Side-chain replacements in a minibinder against a GCN5-like N-acetyltransferase

A surface that mixes aromatic and aliphatic side chains with polar and charged ones poses a twofold problem: a binder must cover the nonpolar patches without stranding the polar groups beside them. The target here, a GCN5-like N-acetyltransferase from Lactobacillales, offers such a site, and the binder is a 77-residue helical miniprotein. All structures and effects on binding described here come from computation rather than experiment.

Target sequence: MQLKVNATNWQRSAAFAVRMQVFVRERGLALQDEFDDQDNDGTIYAVIYHNDEPVATGRFKQLDATTMRPGRIATLASQRGNGLGAKIIIALEQVGRQHGCTQSVIHSELTAQGFYAKLGYQPSGEPFSEDGVPCILLTKQLTPVID

Starting design: VNEEIAEAFEEQHEFKFELLMKLFKELKKMKKDDDDDDDKKKKKKLKKIEKLIEALIYAMLFHHTQFFRFMREFNNQ

The binder's first helix runs past target N9, W10, F16 and Q32. Its second crosses target M20 and R25 and returns toward W10 and D52. Replacements always refer to the binder, and each design is compared with the baseline, the best design up to that point.

I53Y/H63T alters second-helix residues that rest against target L31 and W10, respectively. The modelled interface deteriorates. The tyrosine extends to target M20 and F35, but the threonine only grazes W10, and binder L27, Y58 and F68 each lose a contact. The larger ring may unsettle its neighbors, or the thinner cover on W10 may be responsible.

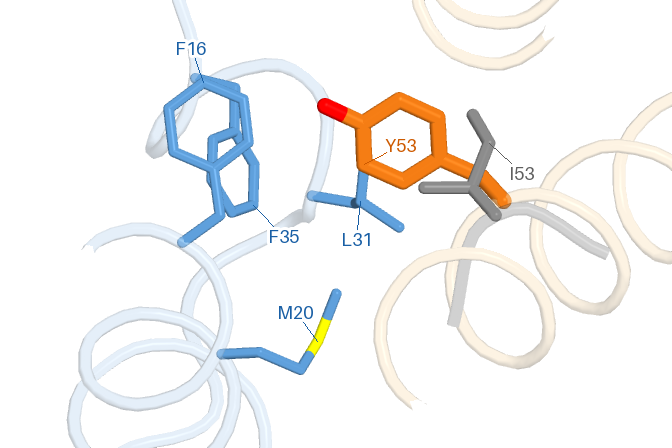
I53Y beside target F16, M20, L31 and F35, with the old side chain in gray, the new one in orange and target residues in blue. The close-ups each come from a single predicted structure, whose polar contacts are dashed; the text follows the consensus of the predictions, so the two can differ.

In E14D/E50P, the first glutamate hydrogen-bonds to target N9 and the second lies at the fringe of target L31 and Q32. Predicted binding is sharply reduced, and the binder can no longer be placed reliably. Aspartate has less reach, while proline lacks the backbone NH used in helical hydrogen bonding and may distort the second helix.

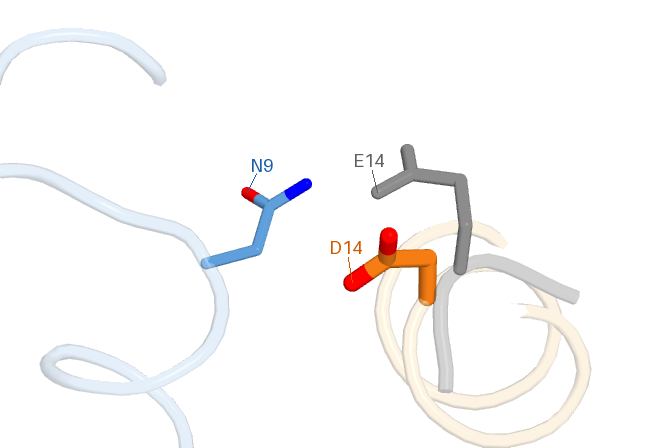
E14D near target N9.

F9L/I57T replaces a phenylalanine that skims target W10 and an isoleucine seated among target F16, A17, M20 and F35. The modelled interaction gets weaker. Leucine remains peripheral, threonine fails to reach F35, and binder L20 parts from target F16. A smaller, polar side chain probably suits this hydrophobic cluster poorly.

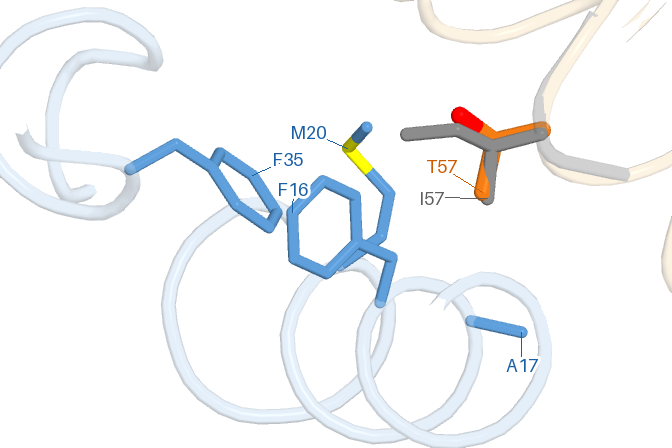
I57T among target F16, A17, M20 and F35.

L27F/R69S changes a leucine lying against target Q32 and an arginine in marginal contact with target D52. The pair is computed to be unfavorable. Phenylalanine adds contact with target L31, and serine stays marginal, but binder K31 loses its salt bridge to target D33. Removing a positive charge near D52 could also contribute, though the cause is unresolved.

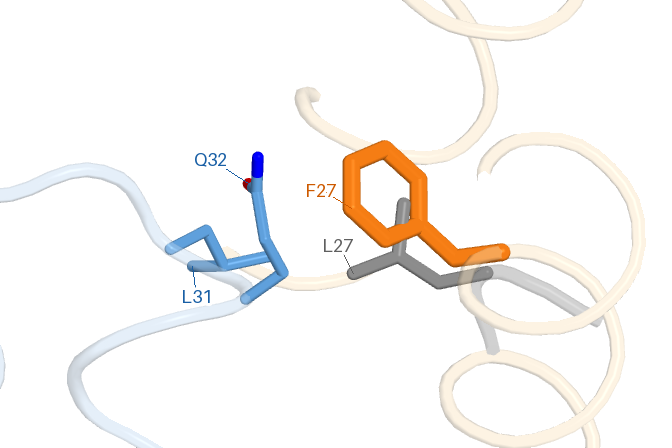
L27F beside target L31 and Q32.

H13I/H64N removes two histidines flanking target W10. Binder H13 also touches target N9 and hydrogen-bonds to target S13, while binder H64 reaches target Y49. Predicted binding is weaker. Both new residues still meet W10, and asparagine takes over bonding to S13, but the Y49 contact and the hydrogen bond from binder E14 to N9 disappear. Histidine's combination of a flat ring and polar nitrogens may fit this region better.

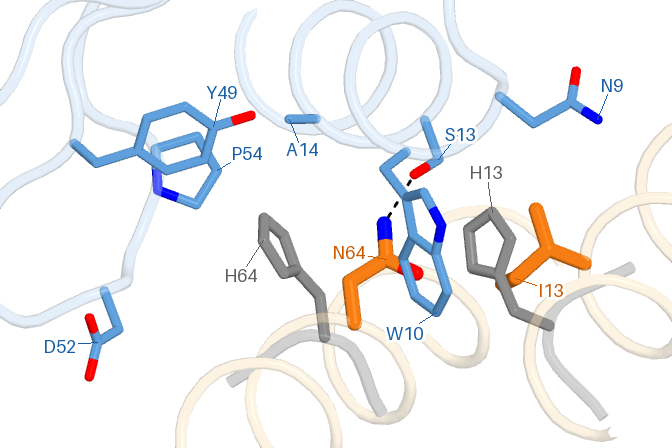
H64N and H13I around target N9, W10, S13 and Y49.

Y58F/T65R acts on the second helix, where the tyrosine lies over target M20 and R25 and hydrogen-bonds to target Q21, and the threonine scarcely reaches target D52 and E53. The modelled interface improves, and this design becomes the baseline. Phenylalanine sits against M20, Q21 and R25, arginine forms a salt bridge with E53, and binder F17 gains contact with target F16. The new charge pair is a plausible source of the gain, and the hydroxyl appears dispensable, although neither replacement is tested alone.

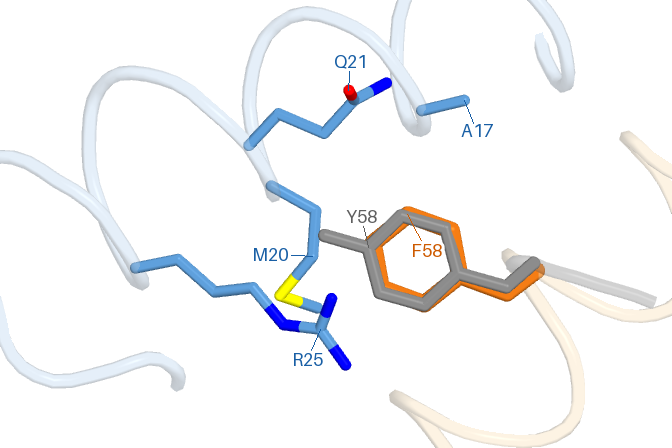
Y58F beside target A17, M20, Q21 and R25.

M60H/R65S exchanges a methionine resting on target S13 and the arginine now paired with target E53. The modelled interaction gets far weaker, leaving no dependable arrangement of the complex. Serine cannot form the salt bridge, but the starting design docks without it, so a rigid, polar ring at position 60 may be a substantial part of the problem.

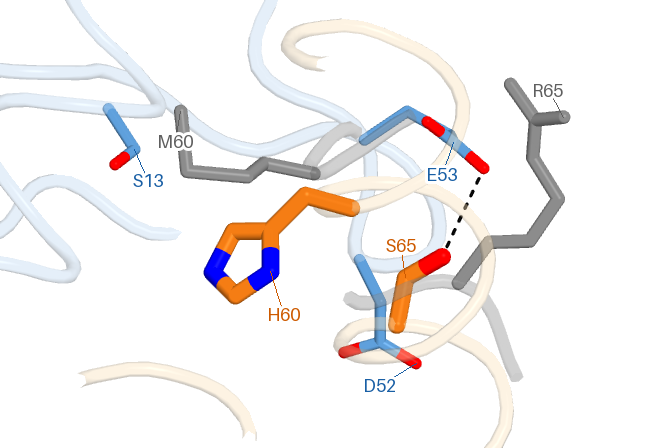
R65S and M60H near target S13, D52 and E53.

F17Y/F58H modifies a ring on each helix: binder F17 touches target N9, R12, S13 and F16, and binder F58 covers target M20, Q21 and R25. Predicted binding is greatly reduced, and the binder's position becomes uncertain. Both replacements add polarity where phenylalanine makes close contacts, which could carry a cost in shedding water.

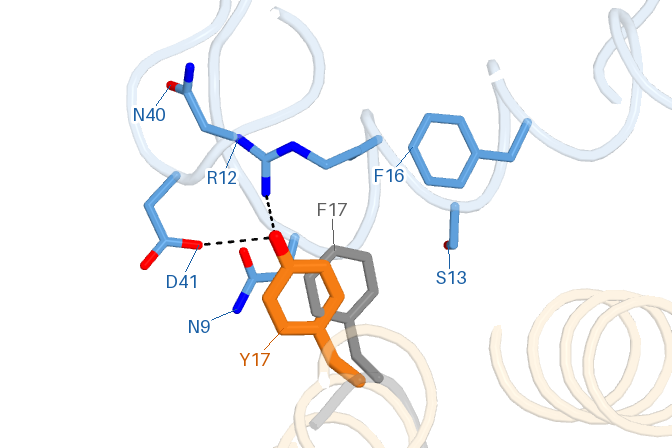
F17Y among target N9, R12, S13 and F16.

L20D/K31A changes the leucine adjoining target F16 and the lysine that touches target Q32 and pairs with target D33. The combination is computed to be highly unfavorable, with no trustworthy bound structure. A carboxylate pressed against an aromatic face is the likelier liability, although alanine also gives up the lysine's reach.

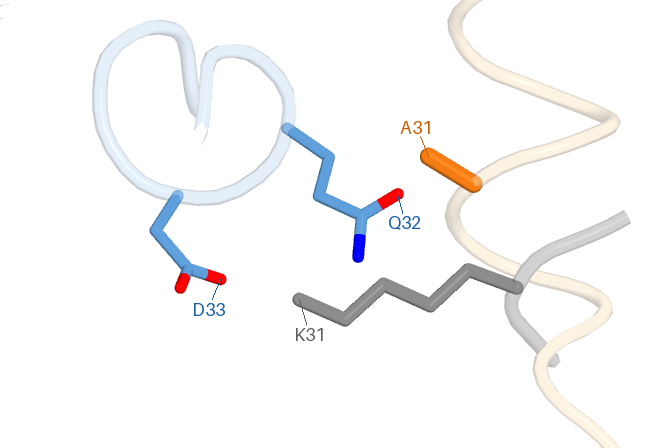
K31A near target Q32 and D33, with the variant superimposed on the earlier design's pose.

In F24A/R65M, the phenylalanine spans target F16 and F35, and the arginine pairs with target E53. The modelled interface deteriorates severely, and the docking is unreliable. Alanine presumably leaves a gap beside the target's aromatic rings, while methionine offers length without positive charge.

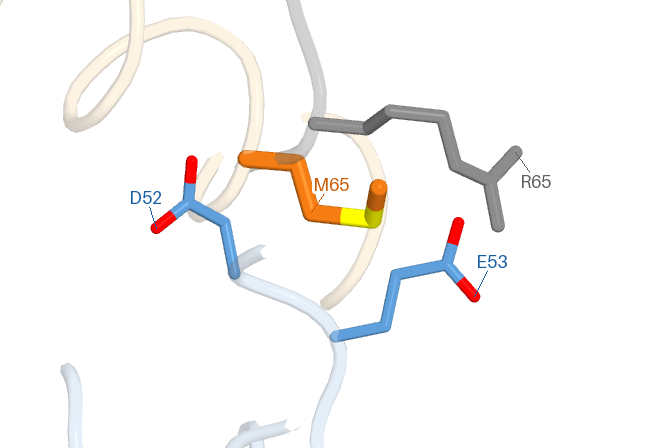
R65M near target D52 and E53.

E14L/F17K replaces the hydrogen-bond partner of target N9 and the ring lying along target N9, R12, S13 and F16. Predicted binding is much weaker. Leucine only brushes N9. Lysine finds a salt bridge with target D41, but it leaves S13 and F16 and brings its charge close to the positive R12. That repulsion and the lost contacts probably outweigh the new pairing.

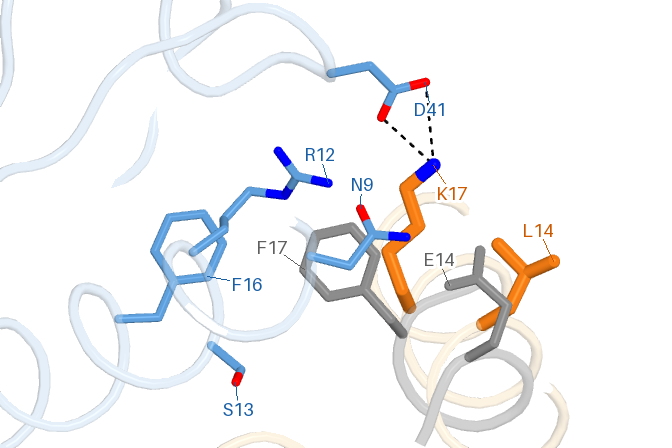
F17K and E14L near target N9, R12, F16 and D41.

E10D/F67L shortens two residues bordering target W10, a glutamate that both touches it and hydrogen-bonds to it, and a phenylalanine that leans on it. The modelled interaction gets markedly weaker, and no binding geometry is well supported. Aspartate may fall short of the indole NH, and leucine offers no aromatic face.

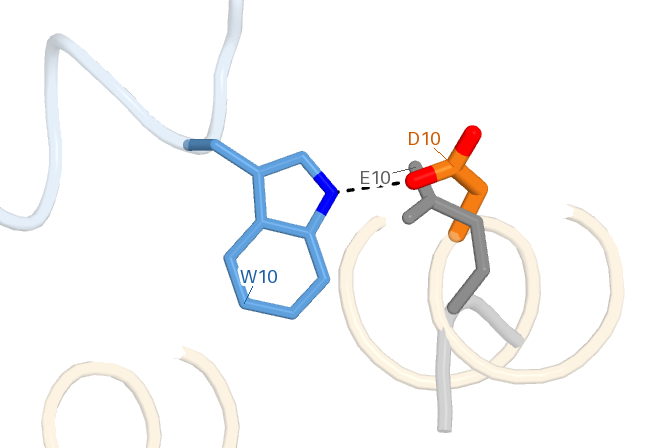
E10D beside target W10.

F9Y/F17W enlarges the ring at the edge of target W10 and the one against target N9, R12, S13 and F16. Predicted binding is reduced. Tyrosine stays peripheral, and tryptophan keeps N9, R12 and F16 but loses S13. Binder H13 gains hydrogen bonds to the target backbone, yet these evidently do not compensate. The indole may fit less snugly than a phenyl ring.

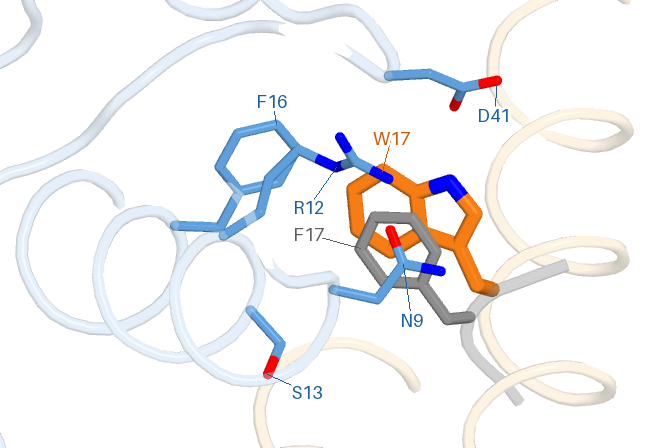
F17W among target N9, R12, S13 and F16.

F17H/L27A changes that same ring at position 17 along with the leucine against target Q32. The modelled interface deteriorates considerably. Histidine hydrogen-bonds to target R12 and still touches N9 but loses S13 and F16, while alanine makes no lasting contact. The replacements tried at position 17 together suggest that phenylalanine's size and nonpolar character both matter, though each comes with another change.

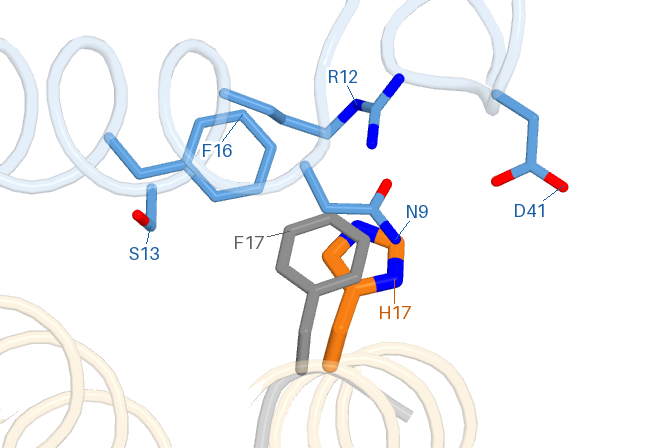
F17H among target N9, R12, S13 and F16.

H13I/F58L puts aliphatic side chains in place of the histidine at target N9, W10 and S13 and the phenylalanine over target M20, Q21 and R25. The result is computed to be strongly unfavorable, and the complex loses its defined orientation. Because an earlier design containing H13I still docks, suspicion falls on position 58, where only tyrosine and phenylalanine appear in well-defined complexes.

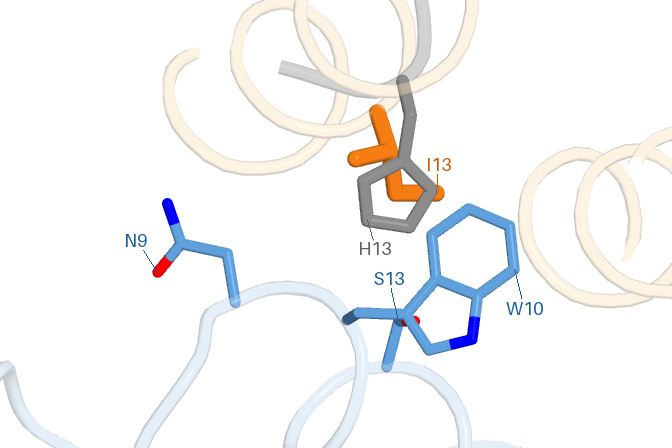
H13I beside target N9, W10 and S13.

E14G/R65Y substitutes the glutamate bonded to target N9 and the arginine bridged to target E53. Predicted binding is far weaker, with no credible placement of the binder. Neither new residue can reproduce the original side-chain interaction, and glycine's flexibility may also loosen the first helix.

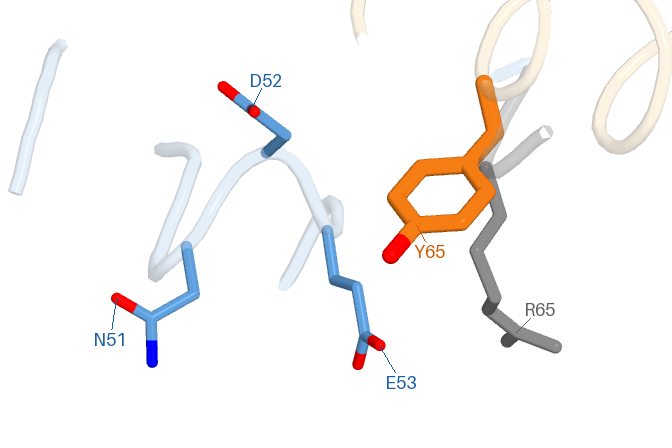
R65Y near target N51, D52 and E53.

K31V/M60L replaces the lysine that contacts target Q32 and D33 and the methionine on target S13. Predicted binding is stronger, and this design becomes the baseline. Valine keeps Q32 without the D33 salt bridge, leucine keeps S13, and binder M21 now meets target F16. The salt bridge is therefore not essential in the model. Less flexible side chains may help the helices settle, but the contacts do not show which replacement is responsible.

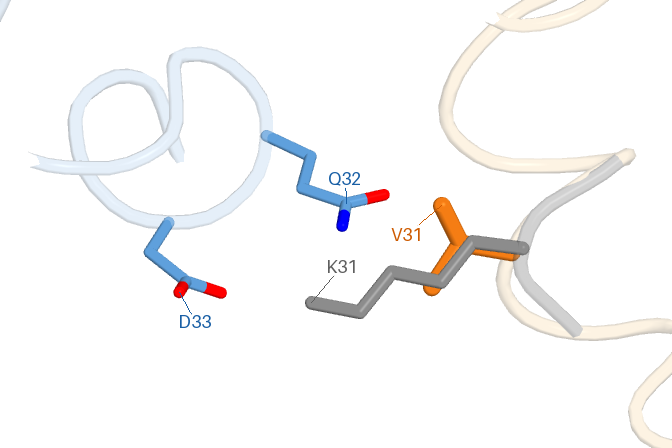
K31V near target Q32 and D33.

M21D/E50Q changes the methionine now touching target F16 and a glutamate that now rests against target L31. The modelled interaction gets weaker. Glutamine hydrogen-bonds to target Q32, but aspartate has no steady partner, and binder F17 also loses F16. As with L20D, placing a charge where a nonpolar residue covers F16 is the probable cost.

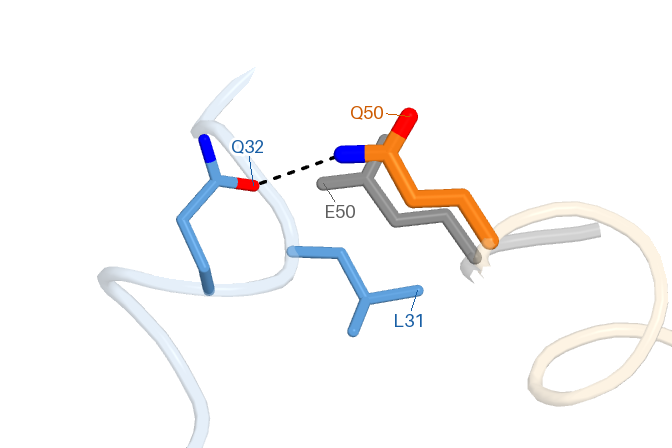
E50Q beside target L31 and Q32.

The best design overall carries K31V/Y58F/M60L/T65R. Its modelled interface is well defined, and its predicted binding is much stronger than that of the starting design.

Final design: VNEEIAEAFEEQHEFKFELLMKLFKELKKMVKDDDDDDDKKKKKKLKKIEKLIEALIFALLFHHRQFFRFMREFNNQ

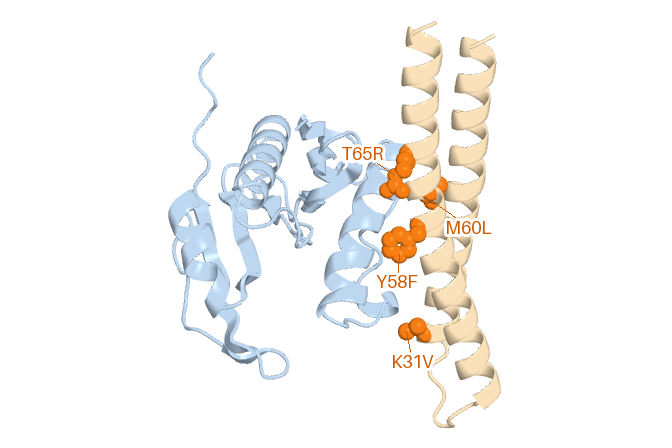
The whole final complex, with the target in pale blue, the binder in pale orange and the side chains that differ from the start as orange spheres.

The predictions favor a continuous nonpolar surface over target F16, A17, M20 and F35, supplied by binder F17, L20, M21, F24 and I57, with F58 extending it across target M20, Q21 and R25. Phenylalanine is the preferred residue among those tried at positions 17 and 58. Around target N9, W10 and S13, the models favor the rings of binder H13, H63, H64 and F67, along with E10 and E14, glutamates long enough to make hydrogen bonds. Medium-sized aliphatic residues suit binder positions 27, 31, 53 and 60.

Complementary charges belong at the rim, where binder R65 meets target E53, and where the untested binder K28, E54 and R72 pair with target D37, R25 and D52, respectively. The predictions argue against charged, polar or very small replacements in the hydrophobic center, a positive charge beside target R12, and proline or glycine in the contacting helices. They also give little support to enlarging a side chain, or adding a hydrogen bond, at the expense of existing contacts. Because the replacements are made in pairs, these preferences for individual positions remain inferences.